Target, a DNA-binding protein from Fusobacterium: MDNKNKRSGRKTGKITVGMNHEEYIFYKLSRLSKVDKKLARAMVRDLGVWTSPKKAAAYLTKYVSTIYEKINSKEIFAKKVGNKYLILTESLVLLLEGIDN

Starting nanobody, numbered sequentially along the chain: QVQLVESGGGLVQAGGSLRLSCAASGNISSLAIVGWYRQTPGSQRELVATIFVRNGNFAGNTNYVDSVKGRFTISGDNAKNTVYLQMSSLKPEDTAVYYCNLVNYYLGLGDSYDYWGQGTQVTVSS

Structure prediction before any mutation:
Amino acid sequence: MDNKNKRSGRKTGKITVGMNHEEYIFYKLSRLSKVDKKLARAMVRDLGVWTSPKKAAAYLTKYVSTIYEKINSKEIFAKKVGNKYLILTESLVLLLEGIDN
Amino acid sequence: QVQLVESGGGLVQAGGSLRLSCAASGNISSLAIVGWYRQTPGSQRELVATIFVRNGNFAGNTNYVDSVKGRFTISGDNAKNTVYLQMSSLKPEDTAVYYCNLVNYYLGLGDSYDYWGQGTQVTVSS
């Protein structure tokens, strides 16, 4: 069974290649280190379960345009409600790559 | 809490088939991932296949590593809360202890819980 349903800049041959966006994010979150889990919980405490691009940018000390880029590249999880994005706050931890130490 | 019991391992000749079972009991979250891992002595556990479980439905999307694509199939049986790994065209390099893993994910809490079975030996003779 060769499933190539989605390519989003991820390396081929990885188990994630066949995952849709939600599955990919959930898989990545399920593999967080203890440190990153603690950070994700802190973000949820500080920002709520869902947050806005503006609040996320302020929290991470990044430009709002960077947050929109990450939404569009599917590196974080967001839903569009009307003309606004709601970001799953815990997925923001995935922007802090390589935090295993 | 979740308990996982693997079965179905054994000795098989190259080219043969085995079906592994992973029976889950306990509280499974609305978002869970079941995975089969394998391990040889001196190595880390290697992920082999996954199946997503949503609202108790063990028929979610499946994913495989390249080395087993076309030979292994992961599936689930909702009535038995059981996940299977059907292995065919087995090779000596598939010899390993196979572990079932279930991760309960609690969306919005930023947290997850891992559960592991005890493992079942698969030995493929040439």
């Amino acid at each position: 069974m060769d499933n190539k349903n989605k390519r989003s800049g991820r390396k081929t041959g990885k188990i994630t290649v066949g995952m849709n966006h939600e599955e990919y994010i959930f898989y990545k979150l399920s593999r967080l280190s203890k440190v990153d889990k603690k950070l994700a919980r802190a973000m949820v405490r500080d920002l709520g379960v869902w947050t806005s691009p503006k609040k996320a940018a302020a929290y991470l000390t990044k430009y709002v345009s960077t947050i929109y880029e990450k939404i569009n590249s599917k590196e974080i999880f967001a839903k569009k409600v009307g003309n606004k994005y709601l970001i799953l706050t815990e997925s923001l931890v995935l922007l802090l790559e390589g935090i295993d130490n | 809490q979740v308990q996982l019991v693997e079965s179905g391992g054994g000795l098989v000749q190259a080219g043969g088939s085995l079906r592994l079972s992973c029976a889950a009991s306990g509280n499974i979250s609305s978002l869970a991932i079941v995975g089969w891992y394998r391990q040889t002595p001196g190595s880390q556990r290697e992920l082999v296949a996954t199946i997503f479980v949503r609202n108790g439905n063990f028929a979610g999307n499946t994913n495989y590593v390249d080395s087993v694509k076309g030979r292994f199939t992961i599936s689930g049986d909702n009535a038995k809360n059981t996940v299977y790994l059907q292995m065919s065209s087995l090779k000596p390099e598939d010899t390993a202890v196979y572990y079932c893993n279930l991760v309960n994910y609690y969306l919005g809490l930023g947290d997850s819980y891992d559960y592991w079975g005890q493992g079942t030996q698969v030995t493929v003779s040439s």

All structures and binding effects here were computed, and none was tested by experiment.

## Position 52 in CDR2

F52V greatly underperformed the starting design in silico. The binder's Phe52 had packed against the target's Met19 and Glu23, whereas with valine no reliable binding pose emerged. The short side chain probably could not cover the surface that the ring had reached. The starting nanobody remained the working design.

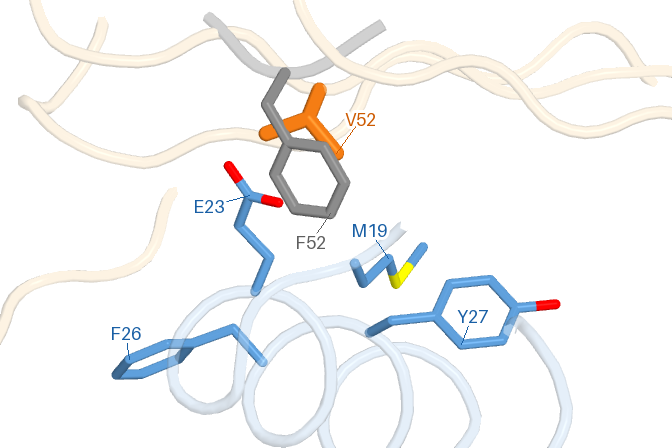
F52V with the old side chain in gray, the new one in orange, and target residues Met19, Glu23, Phe26 and Tyr27 in blue. Only one of the repeated predictions is pictured each time, with dashes for its possible hydrogen bonds; some don't hold up in repeat predictions, and the text doesn't count them.

## Position 33 in CDR1

I33Y improved predicted binding and became the working design. Like isoleucine, tyrosine lay against the target's Tyr27, but it also hydrogen-bonded to Ser30 on the same helix. The binder's Ser112 settled against Ser30 too, while its Tyr37 lost a hydrogen bond to target Arg31. A ring tipped with a hydroxyl seemed to suit this partly aromatic, partly polar patch.

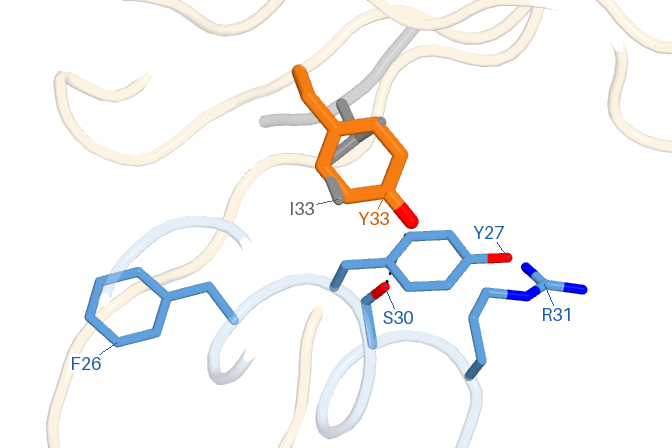
I33Y beside target residues Phe26, Tyr27, Ser30 and Arg31.

## Asparagine at position 33

Y33N was inferior by the score, so tyrosine stayed. Asparagine only grazed the target's Tyr27 and lost the hydrogen bond to Ser30. New hydrogen bonds from the binder's Tyr37 and Asn101 to target Arg31 did not compensate, suggesting that polarity was of little use here without the ring's reach.

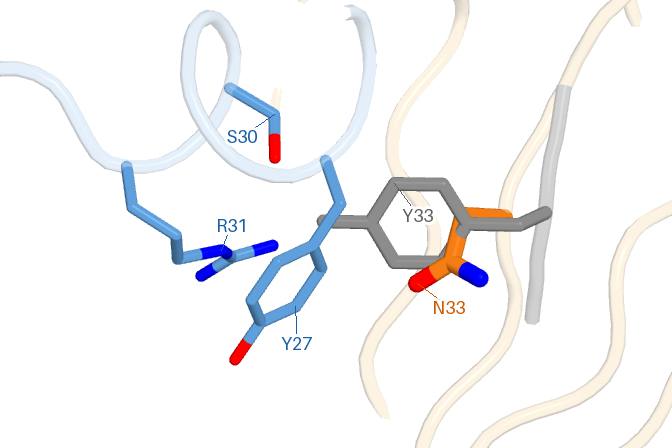
Y33N with target residues Tyr27, Ser30 and Arg31.

## Positions 107 and 109 in CDR3

L107I/L109S outperformed the working design in silico, and both replacements were kept. Leu107 had rested on the target's Phe26 and Leu88, while isoleucine retained only Phe26. Position 109 hardly met target Arg41 and Glu90 as either leucine or serine. Elsewhere, the binder's Asp66 gained a salt bridge to target Lys14. The local contacts did not explain the gain, and neither replacement could be credited alone.

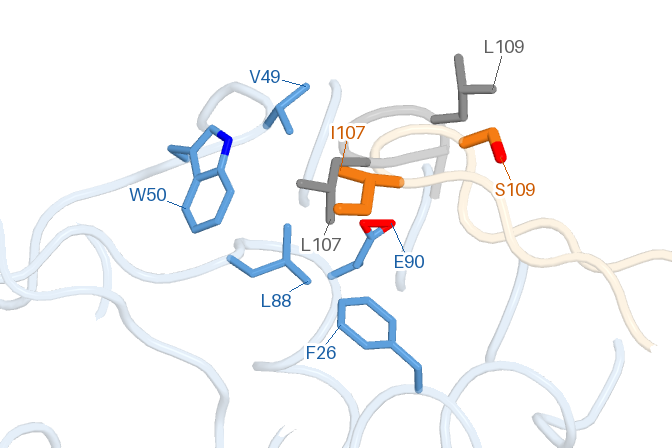
L107I/L109S near target residues Phe26, Val49, Trp50, Leu88 and Glu90.

## Position 112 in CDR3

S112T was predicted to be helpful and joined the working design. Threonine still packed against the target's Ser30 but gave up serine's hydrogen bond to that residue's backbone. Meanwhile, the backbone of binder Ser109 gained a hydrogen bond to target Arg41. The added methyl group may have improved the fit or steadied the loop.

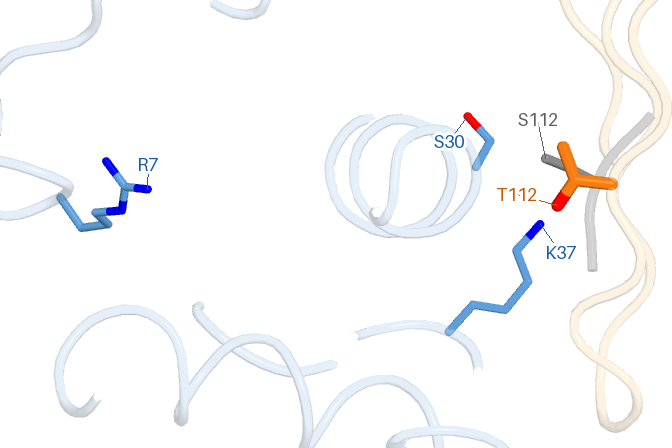
S112T with target residues Arg7, Ser30 and Lys37.

## Position 105 in CDR3

Y105M reduced predicted binding and was dropped. The binder's Tyr105 had spanned the target's Phe26, Leu29 and Ser30 and hydrogen-bonded to Glu90. Methionine held on to Phe26 alone, and the bond from binder Ser109 to target Arg41 disappeared. A flexible chain without a hydroxyl apparently could not replace the broad ring and its polar tip.

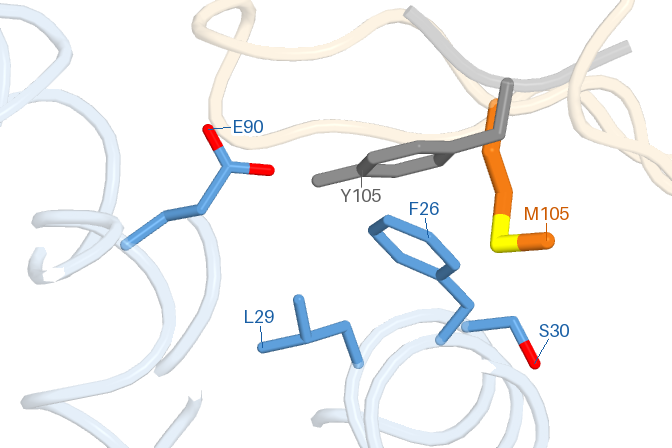
Y105M among target residues Phe26, Leu29, Ser30 and Glu90.

## Position 50 in CDR2

T50M was superior by the score and was carried forward. Threonine had only brushed the target's Ile15 and Met19, whereas methionine packed against both and reached Tyr27, plausibly filling a hydrophobic gap. Nearby, binder Asn63 traded its contact with target Gly18 for a hydrogen bond to the Val17 backbone, and binder Asn61 lost a backbone hydrogen bond to target Glu23.

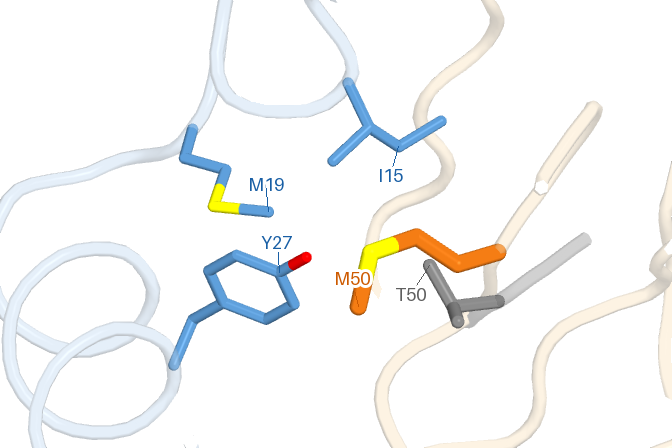
T50M facing target residues Ile15, Met19 and Tyr27.

## Isoleucine at position 33

Y33I, which restored the starting residue, underperformed in silico and was not kept. Tyrosine's packing on the target's Tyr27 and Ser30, and its hydrogen bond to Ser30, gave way to glancing contact with those residues and Phe26. The pose shifted, and despite some new contacts elsewhere, the binder's framework residues Tyr37, Gln44 and Arg45 lost their hold on the target's Gly9–Lys11 loop. Tyrosine may therefore have helped position the whole nanobody.

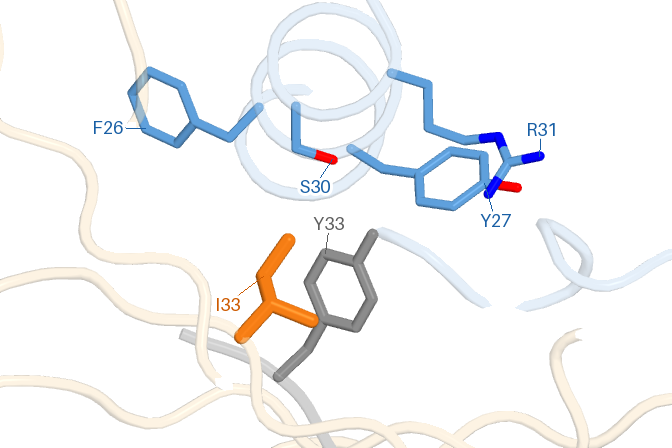
Y33I next to target residues Phe26, Tyr27, Ser30 and Arg31.

## Position 58 in CDR2

F58Y left predicted binding essentially unchanged. Neither ring made lasting contact with the target, so the added hydroxyl presumably had no partner there. The working design kept phenylalanine.

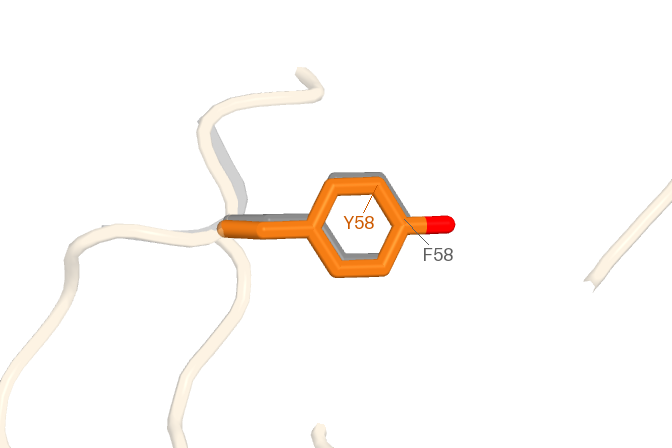
F58Y, with no target residue close enough to be drawn.

## Position 108 in CDR3

G108I was predicted to be very harmful and was discarded. The backbone of the binder's Gly108 had hydrogen-bonded to target Glu90. Isoleucine lost that bond and made only faint contact with target Val49 and Trp50. Binder Ile107 regained target Leu88, but the framework contacts with the target's Gly9–Lys11 loop were lost. Glycine probably allowed a close approach or a backbone shape that a branched residue could not.

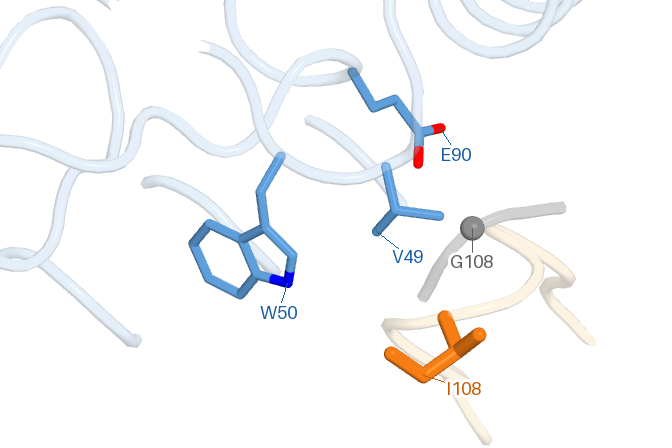
G108I with target residues Val49, Trp50 and Glu90.

## Isoleucine at position 105

Y105I was inferior to the working design by the score, and tyrosine was retained. Like methionine, isoleucine kept the target's Phe26 but lost Leu29, Ser30 and the hydrogen bond to Glu90. The binder's Tyr37 and Gly110 backbone gained hydrogen bonds to target Arg31 and Glu90, respectively, while its Gln44 and Ser109 lost contacts. Hydrophobicity alone again seemed insufficient here.

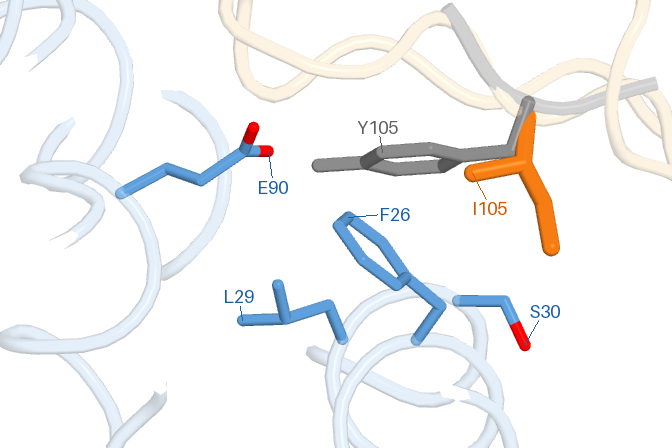
Y105I among target residues Phe26, Leu29, Ser30 and Glu90.

## Tryptophan at position 52

With F52W, predicted binding improved, and the variant became the working design. Tryptophan preserved phenylalanine's packing on the target's Met19 and Glu23 and extended it to Tyr27. Binder Val65 also came to rest on target Ile15, although the bond from binder Ser109 to target Arg41 was lost. Together with the valine result, this suggested that the site rewarded a large aromatic surface.

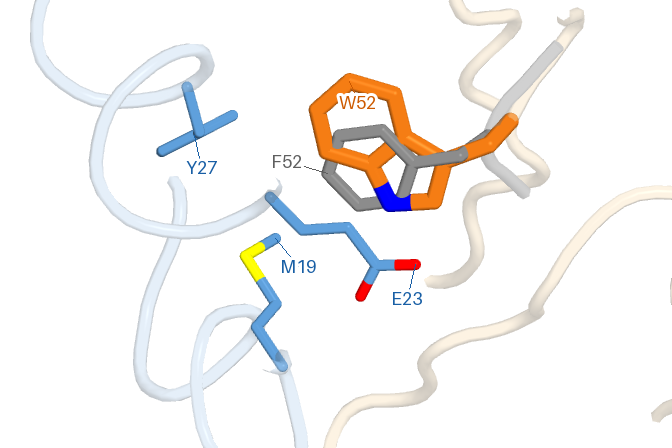
F52W against target residues Met19, Glu23 and Tyr27.

## Position 111 in CDR3

D111K was predicted to be harmful, so aspartate stayed. The binder's Asp111 had formed a salt bridge with target Arg41. Lysine still lay against that arginine, but it put like charges together, a likely reason for the decline. Binder Leu47 gained contact with target Tyr27, while the framework lost contacts with the target's Gly9–Lys11 loop.

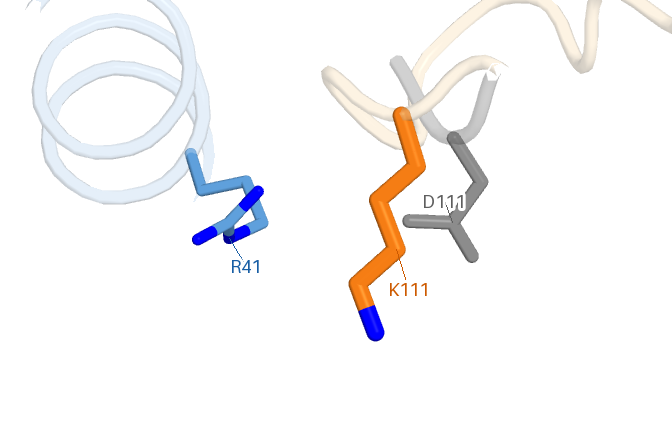
D111K beside target residue Arg41.

## Position 103 in CDR3

V103Q underperformed in silico and was set aside. Valine and glutamine each only skimmed the target's Ser30, so direct contacts offered little explanation. The backbone of binder Gly110 lost its hydrogen bond to target Lys37, hinting that valine helped support the shape of CDR3.

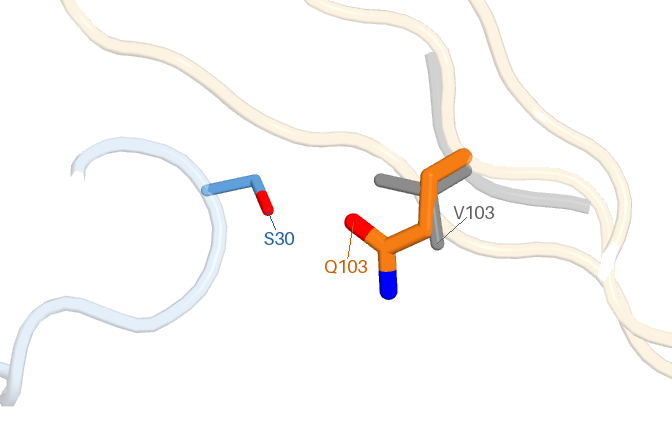
V103Q near target residue Ser30.

## Threonine at position 50

M50T reduced predicted binding, and methionine remained in place. The restored threonine packed on the target's Ile15 but no longer on Met19 or Tyr27, and binder Val65 lost its own contact with Ile15. The binder's Asn61 and Asn63 rearranged their hydrogen bonds, gaining some, without offsetting the loss. This supported the idea that methionine's value lay in filling hydrophobic space.

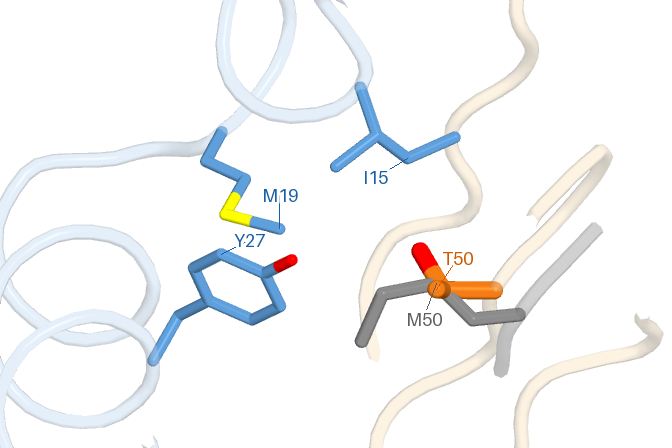
M50T facing target residues Ile15, Met19 and Tyr27.

## Positions 33 and 114

Y33G/D114L was far inferior by the score and was not adopted. No dependable pose was obtained. In CDR1, the variant removed the tyrosine that had engaged the target's Tyr27 and Ser30, and in CDR3, the aspartate that had formed a salt bridge with target Arg10. Either loss could have mattered, and their effects could not be separated.

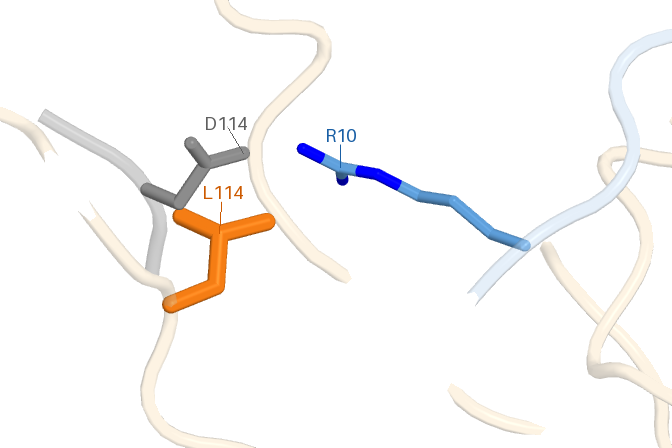
D114L near target residue Arg10, with the variant laid onto the earlier design's pose.

## Final design

The best design overall carried I33Y/T50M/F52W/L107I/L109S/S112T. It greatly outperformed the starting nanobody in silico, and its interface was modeled with confidence.

Final sequence: QVQLVESGGGLVQAGGSLRLSCAASGNISSLAYVGWYRQTPGSQRELVAMIWVRNGNFAGNTNYVDSVKGRFTISGDNAKNTVYLQMSSLKPEDTAVYYCNLVNYYIGSGDTYDYWGQGTQVTVSS

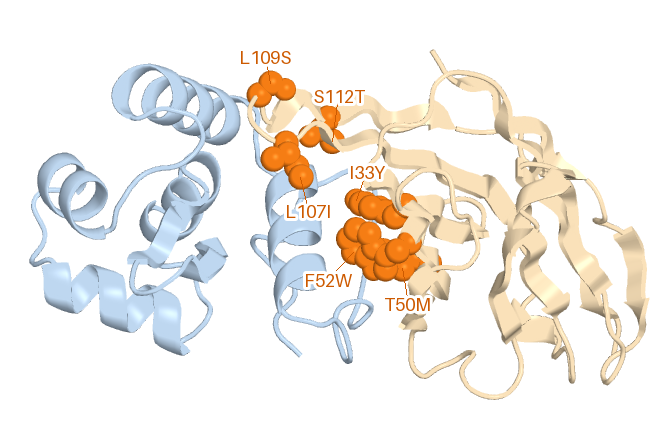
The final complex, with the target in pale blue, the binder in pale orange, and side chains that differ from the start as orange spheres.

## What the target wants from a binder

The predictions favored large side chains over the target's Ile15, Met19 and Tyr27: methionine at binder position 50 and tryptophan at 52. They favored tyrosine at binder positions 33 and 105, where rings covered the helix around target Phe26 and Tyr27 and hydrogen bonds reached Ser30 and Glu90, respectively.

In CDR3, they favored glycine at 108 for backbone contact with target Glu90, aspartate at 111 opposite Arg41, threonine at 112 beside Ser30 and Lys37, and valine over glutamine at 103. Binder Ile107 and Ser109 were supported only as a pair. The final model also included salt bridges from binder Arg54 to target Glu22 and from binder Asp114 to target Arg10, along with framework contacts to the target's Gly9–Thr12 loop, though none was tested in isolation.

The modeled results argued against smaller or nonaromatic residues at binder positions 33, 52 and 105, a short side chain at 50, bulk at 108, and a positive charge at 111.